Designing a minibinder against a NUDIX domain-containing protein

The target is a NUDIX domain-containing protein from an Actinomycetes bacterium, possibly a single domain of it: MPSYYRDQDAPLPNRPRNVGVCFIVEIDGGVLIDTREDDGSQAFTGGTLEEGESVHEALARELSEETGLEIGDMTLLGVFSDPSRLVAYRDGAVHRLLSLAFVVTPKPGTRPRASDESLELRIVSRAELRDLAFWPAHRPIRDAYLAFDGDVFVA

The starting design is a minibinder of 65 residues: MRFRFRGRSDMRIRFLDAEDEEERREFLEEELEIIKELIRENAENPEVREILEEVKEALEEMLAQ

The two are predicted to dock like this:
Amino acid sequence: MPSYYRDQDAPLPNRPRNVGVCFIVEIDGGVLIDTREDDGSQAFTGGTLEEGESVHEALARELSEETGLEIGDMTLLGVFSDPSRLVAYRDGAVHRLLSLAFVVTPKPGTRPRASDESLELRIVSRAELRDLAFWPAHRPIRDAYLAFDGDVFVA
Amino acid sequence: MRFRFRGRSDMRIRFLDAEDEEERREFLEEELEIIKELIRENAENPEVREILEEVKEALEEMLAQ
């Protein structure tokens, strides 16, 4: 799915805003990054909130589904709702995104494992993270993470 | 679990693009209006609303200073 951030050529939204969670998973001295198979861009893990699902439930479910990890500690990084953050789907739907982003430390004693649909989970350094070609909707989240000192970002 | 959105009056908000005090205050006012809209959009999701309400309160506190 292509995404957009501050892009004059982006399609216009035509659906209600999607709400999701985003995890910046800190493990083994680095950050867990998914290489998206559809366009090769780099992204944090996460997903859309399901109907009736709490934020905690969504975080636990998505982390388990995408990585096999369990949550240890988590801290709110920020709320990311800039109206230029969009995702376009194959059926023509275009959604603005509200992302609730968290820095997550997994429960000790487990190791990440990619799902059958994601074969390219990598642990990257903060220096490498700065230079990755990020999925556009996640770029402000990466920038916030690299500047994070405990204050909550609103962007 | 260390989810820190409850009962802490020391939450501080930061903006990615603000360069100085006047810019930060302008962003603060704009973001507060966006957060209020998001609260209305998510009235039926208690935990999402709770997170947004904590952010709103922090923004309002900053405006009062």

The site includes a target strand, V152 to V154, which pairs with binder residues R12 to R14 through backbone hydrogen bonds. Beside it, binder L16 rests against target P140, D143, A144, F153 and A155. The binder's helices cover a largely nonpolar surface including target V55, V79, L98 and L100, while acidic binder residues meet target R6 and R17.

All structures and changes in binding here are predicted, not measured. Each variant is made from the current lead, initially the starting design, and compared with it.

What happens with M1L/I13R, at the binder's N-terminus and in its strand?

Result: Computed binding goes down sharply. Binder M1 only grazes the target, whereas I13 lies against target V152 and V154. A charged arginine plausibly suits those valines poorly, but the variant cannot be placed reliably on the target, so its contacts are unknown.

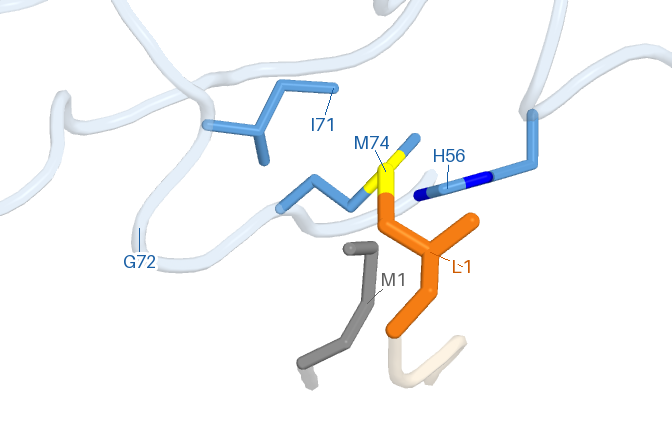
M1L near target H56, I71, G72 and M74, with the old side chain gray, the new one orange and target residues blue. These views use one predicted model apiece and draw its polar contacts as dashes; some don't hold up in repeat predictions, and the text doesn't count them.

How does M1S/E47D fare, with a polar first residue and a shorter acid in the second helix?

Result: It is predicted to be neutral and is not kept. Binder S1 makes no lasting contact. D47 still touches target S54 and V55 and hydrogen bonds to the V55 backbone, but gives up glutamate's packing and hydrogen bonds with target H56. Those interactions appear dispensable here.

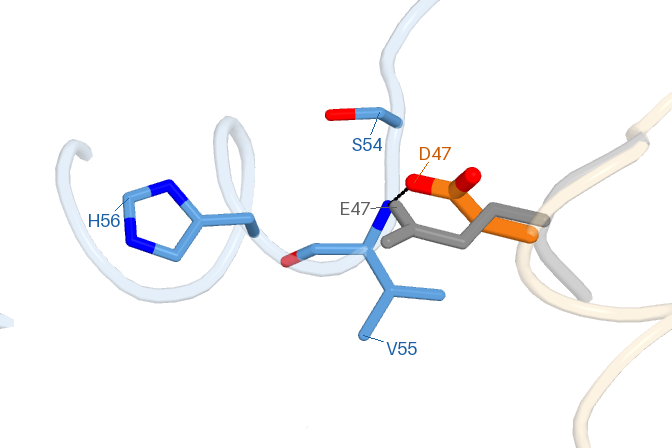
E47D beside target S54, V55 and H56.

What about R2H/F5A/L16F/E41D, which alters three loop positions and the first helix?

Result: This variant ranks lower. Binder F16 keeps leucine's neighbours, position 2 stays off the target, and A5 loses a faint contact with target H56. The salt bridges from binder positions 41 and 37 to target R17 both disappear. Aspartate may be too short to reach that arginine, although the edits cannot be judged separately.

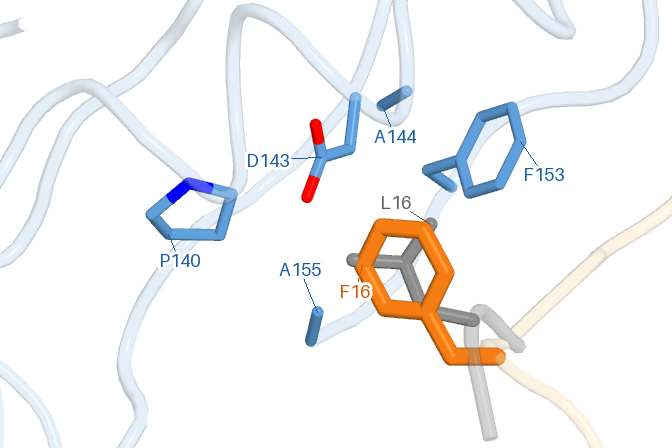
L16F among target P140, D143, A144, F153 and A155.

What do the aromatic loop edits R2Y/F15W do?

Result: They give a poorer predicted binder. Neither side chain at binder position 2 engages the target. F15 sits against target V154, while W15 only brushes F153 and V154, suggesting that the larger ring fits less well beside the paired strands.

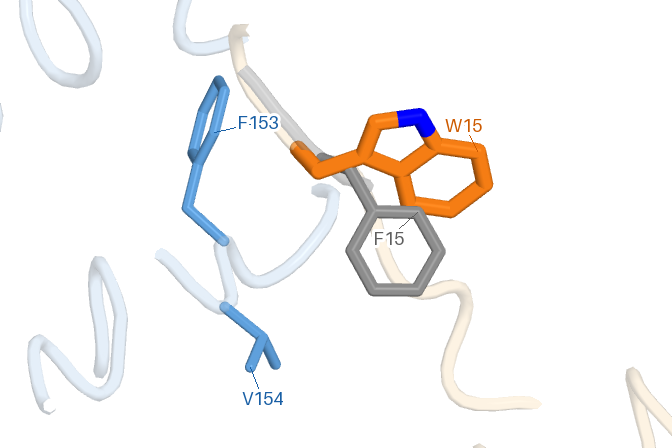
F15W beside target F153 and V154.

Where does the chemically conservative set M1L/R2K/I13L/L16V rank?

Result: It is inferior by the score. Binder L1 gains contact with target I71, K2 skims D73 and M74, and L13 stays against V152 and V154. However, binder V16 loses the whole patch around target P140 and F153, and binder L52 leaves target V79. Valine's shorter reach is a likely cost, though the altered branching at position 13 may also matter.

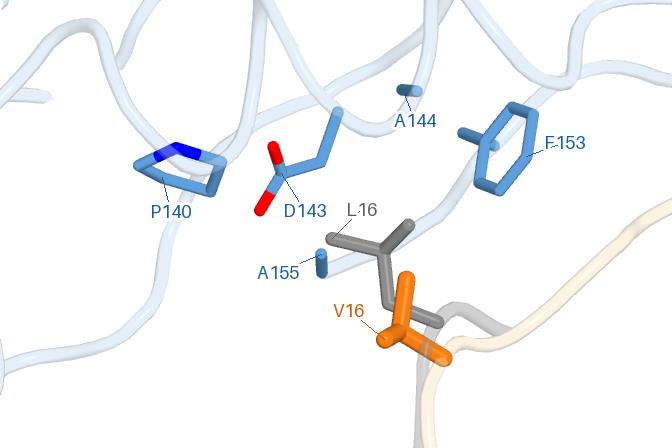
L16V with target P140, D143, A144, F153 and A155.

What if R14I/E31F makes charged positions in the strand and first helix hydrophobic?

Result: The variant ranks far lower. In the current lead, binder R14 forms a salt bridge with target D149 and a hydrogen bond to the A147 backbone, while binder E31 touches target V154. Isoleucine cannot make those polar side-chain interactions, but with no dependable model of the new complex, the cause remains open.

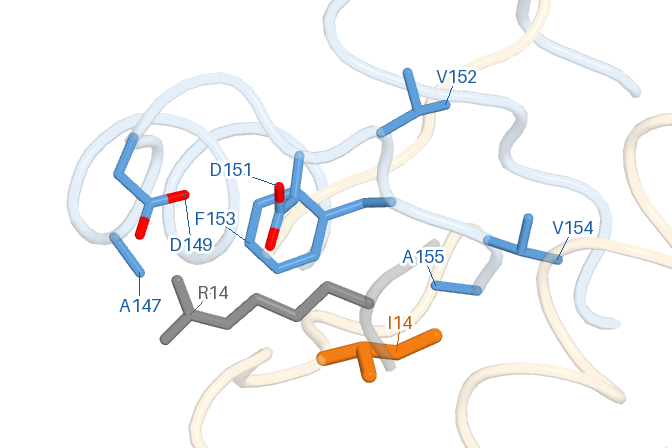
R14I laid onto the earlier design's pose, with target A147, D149 and D151 to A155.

And if the edits stay within the strand, as in R12K/R14L?

Result: Computed binding is about unchanged, and the current lead stays. Binder K12 behaves like the arginine it replaces. L14 loses the links to target A147 and D149 but keeps the backbone pairing and its packing against D151 and F153. Binder R4 also gains a backbone hydrogen bond with target M74, which may compensate. Arginine at position 14 thus seems replaceable in this setting.

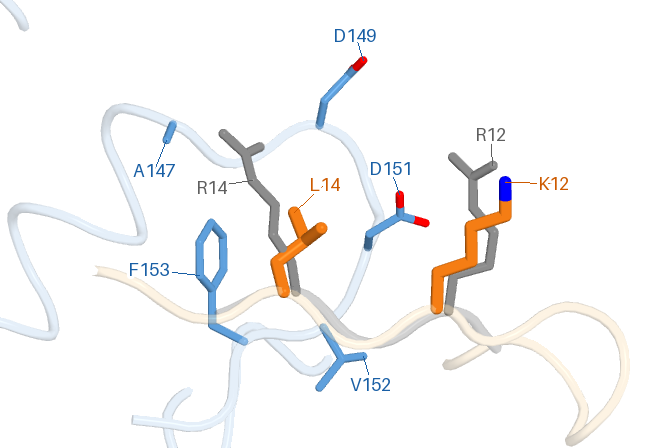
R14L and R12K with target A147, D149, D151, V152 and F153.

How do tyrosines in the strand and first helix, R14Y/E31Y, compare?

Result: They are predicted to be strongly deleterious. No trustworthy placement emerges, so the fate of the strand pairing is unknown. Both this variant and R14I/E31F put a large aromatic ring at binder position 31, next to target V154. Crowding there is one possible explanation, but both also change position 14.

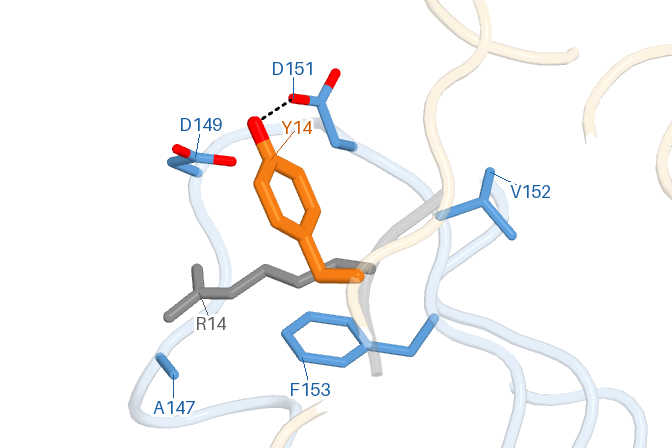
R14Y with target A147, D149, D151, V152 and F153.

What follows when D17V/E47I replaces two acids with branched hydrocarbons?

Result: Computed binding goes down steeply. Binder V17 loses the salt bridge to target R6. I47 still touches target S54 and V55 but cannot hydrogen bond to V55 or H56 through its side chain. Since E47D keeps a bond to the target backbone and is tolerated, losing this polar anchor altogether may be the greater cost.

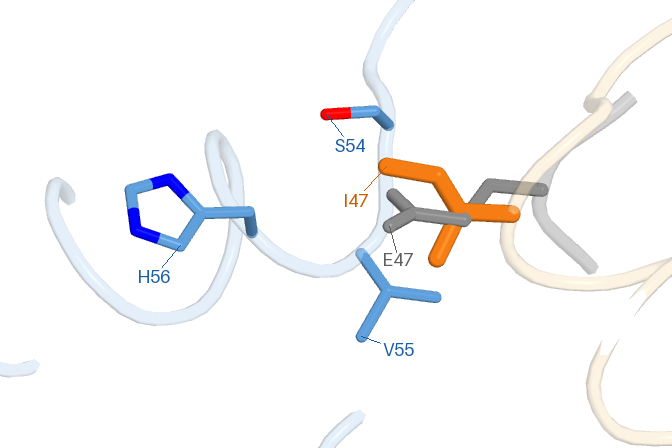
E47I beside target S54, V55 and H56.

What is the effect of R2G/N45R, which removes an arginine near the N-terminus and adds one between the helices?

Result: The variant ranks higher and becomes the current lead, carrying both edits forward. Binder N45 only brushes target L49 and E53, whereas R45 settles against target V19, perhaps using the long hydrocarbon part of its side chain. Binder G2 comes lightly against target M74 and may let its loop adjust. Either edit could contribute.

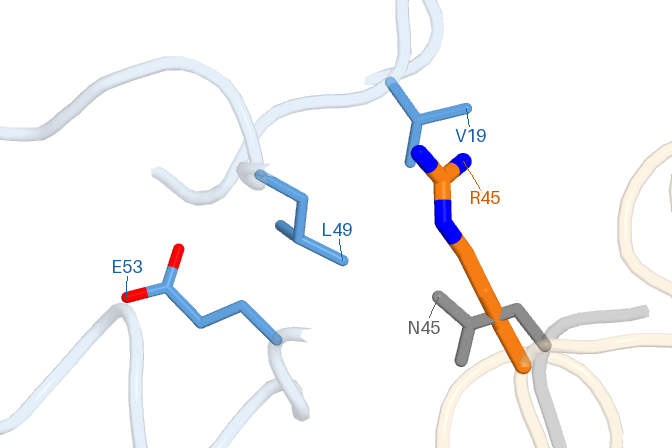
N45R with target V19, L49 and E53.

How does S9N/R12K/R24E/E31H do, spread across a loop, the strand and the first helix?

Result: Computed binding goes up, and all four edits enter the current lead. Binder H31 retains contact with target V154 and adds A155, while K12 preserves the strand pairing. N9 and E24 have no stable target partners. Histidine may suit the end of the target chain better than an acid does, but indirect effects of the other edits are also possible.

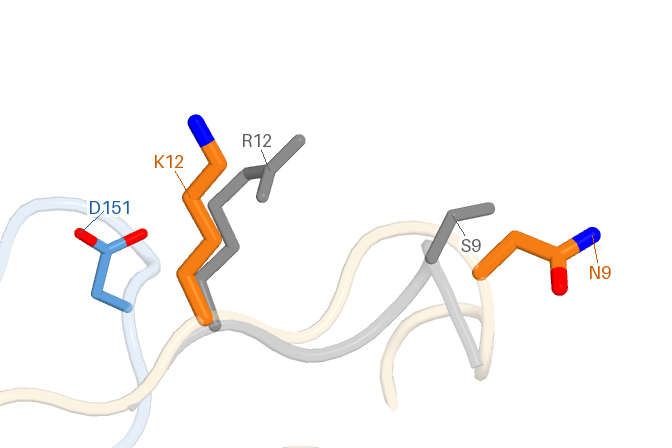
R12K and S9N with target D151.

What comes of F3Y/I13L, which adds a hydroxyl in a loop and moves a methyl branch in the strand?

Result: This is a far poorer predicted binder. Binder Y3 still meets target H56, M74 and F102, and L13 still meets V152 and V154, so the contacts do not explain the drop. I13L also appears in an earlier lower-ranking variant, and isoleucine's preference for strands may be relevant.

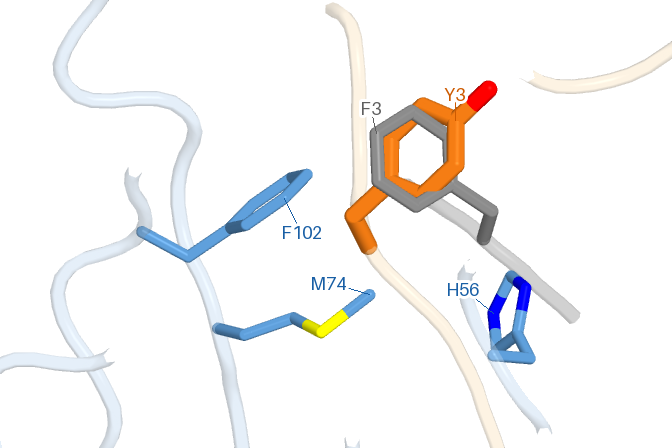
F3Y with target H56, M74 and F102, the old binder laid onto the new pose.

What happens when R4Q/R14E/H31R/I51L redistributes charge and alters the second helix?

Result: The combination is predicted to be deleterious. Binder E14 keeps the backbone pairing but loses the links to target A147 and D149 and brings a negative charge near D151. Binder R31 gains a salt bridge with target D82, yet approaches the positive R6. Charge repulsion is therefore a reasonable suspect. In addition, binder position 51 shifts from target V55 to L76, and position 4 trades a glancing contact with M74 for one with H56.

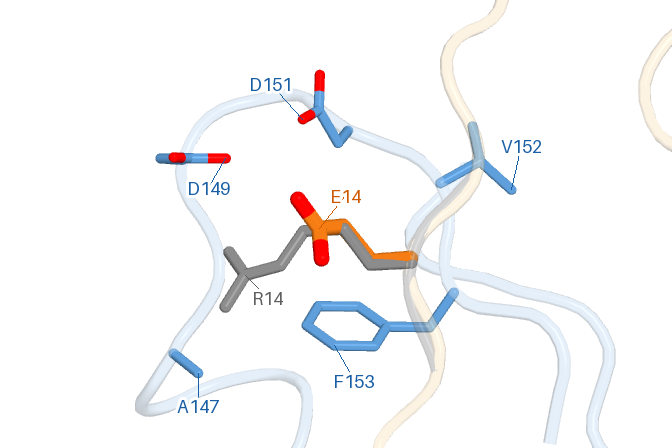
R14E with target A147, D149, D151, V152 and F153.

How about F3R/R45M/E47L/V48L, with a charge at position 3 and more hydrocarbon around the start of the second helix?

Result: It ranks much lower. Binder R3 loses phenylalanine's contacts with target H56, M74 and F102. L47 retains only target S54, without the hydrogen bonds. Binder M45 moves from target V19 to L49, and L48 adds V19 and L98 to its contact with L100. Elsewhere, binder F5 leaves target L76 and binder L16 leaves A155. The losses at positions 3 and 47 probably outweigh the added packing.

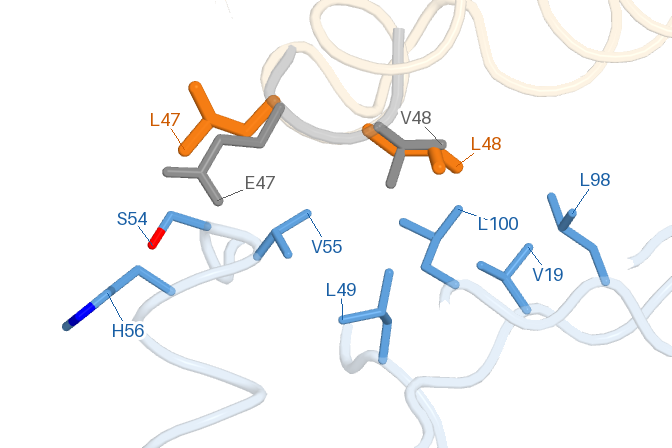
E47L and V48L with target V19, L49, S54, V55, H56, L98 and L100.

What do three aromatic rings and an extra carbon do in M11Y/L38F/R45Y/V55I?

Result: The variant is inferior by the score. Binder F38 adds target S81 and R96, Y45 adds L49, and binder I55 sits more firmly on target V79 and V154. Binder K12, I34 and E37 also gain interactions. Against this, binder Y11 barely reaches target V152, and binder E41 loses its salt bridge to target R17. Those losses may matter more, since broader contact alone does not improve the prediction.

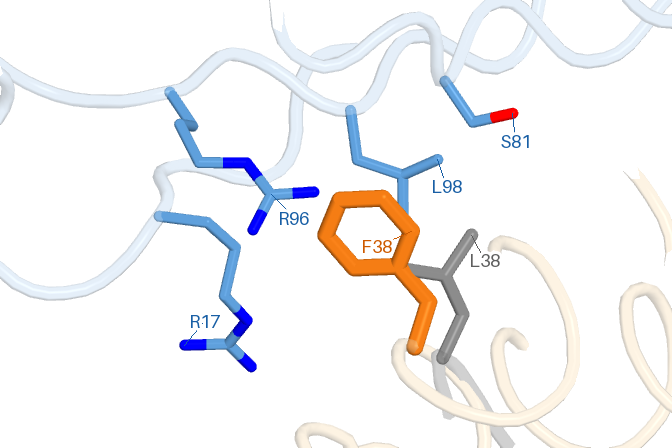
L38F with target R17, S81, R96 and L98.

Where do the loop edits F3Y/D17G leave the design?

Result: They are predicted to be neutral and are not adopted. Binder Y3 keeps only a light touch on target F102, and G17 loses the salt bridge to target R6. The contacts do not explain why this costs so little. The outcome does point suspicion toward I13L in F3Y/I13L and toward E47I in D17V/E47I, without isolating either.

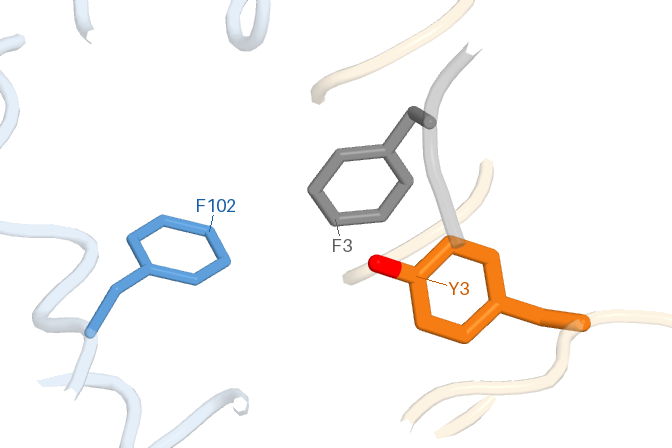
F3Y near target F102, the old binder laid onto the new pose.

The best design overall carries R2G/S9N/R12K/R24E/E31H/N45R, ranks higher than the start and has a confidently modelled interface. Its sequence is: MGFRFRGRNDMKIRFLDAEDEEEEREFLEEHLEIIKELIRENAERPEVREILEEVKEALEEMLAQ

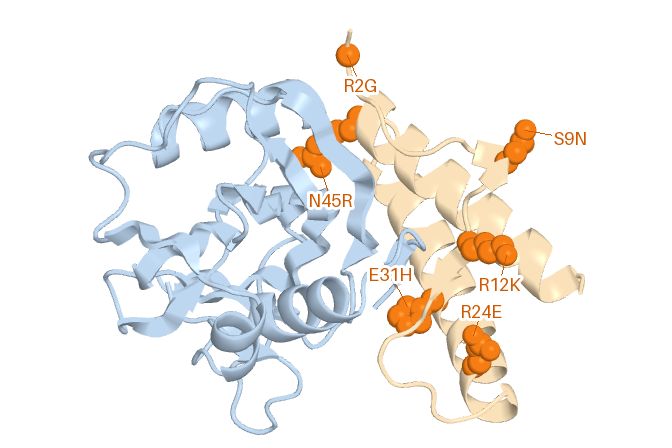
The whole final complex, with the target pale blue, the binder pale orange and side chains that differ from the start as orange spheres.

What, then, does this target want from a binder? Because every variant combines edits, the preferences are inferences. The predictions favor a binder strand at positions 12 to 14 paired with target V152 to V154. Position 12 takes lysine or arginine, position 13 does best as isoleucine, and position 14 suits arginine while tolerating leucine. Nearby, they favor binder M11 and F15 against the target's valines, L16 on the patch around target P140 and F153, and H31 against target V154 and A155.

Across the rest of the site, the predictions favor an acid at binder position 47 that bonds to the backbone of target V55, glutamate at 41 reaching target R17, and arginine at 45 against target V19. An aromatic ring at binder position 3, together with L38, V48, I51 and L52, supplies nonpolar packing, while the salt bridge from binder D17 appears optional. Variants rank lower when they include arginine at 3 or 13, leucine at 13, an acid at 14, tryptophan at 15, valine at 16, phenylalanine or tyrosine at 31, or a hydrocarbon side chain at 47, so these are the choices to avoid first.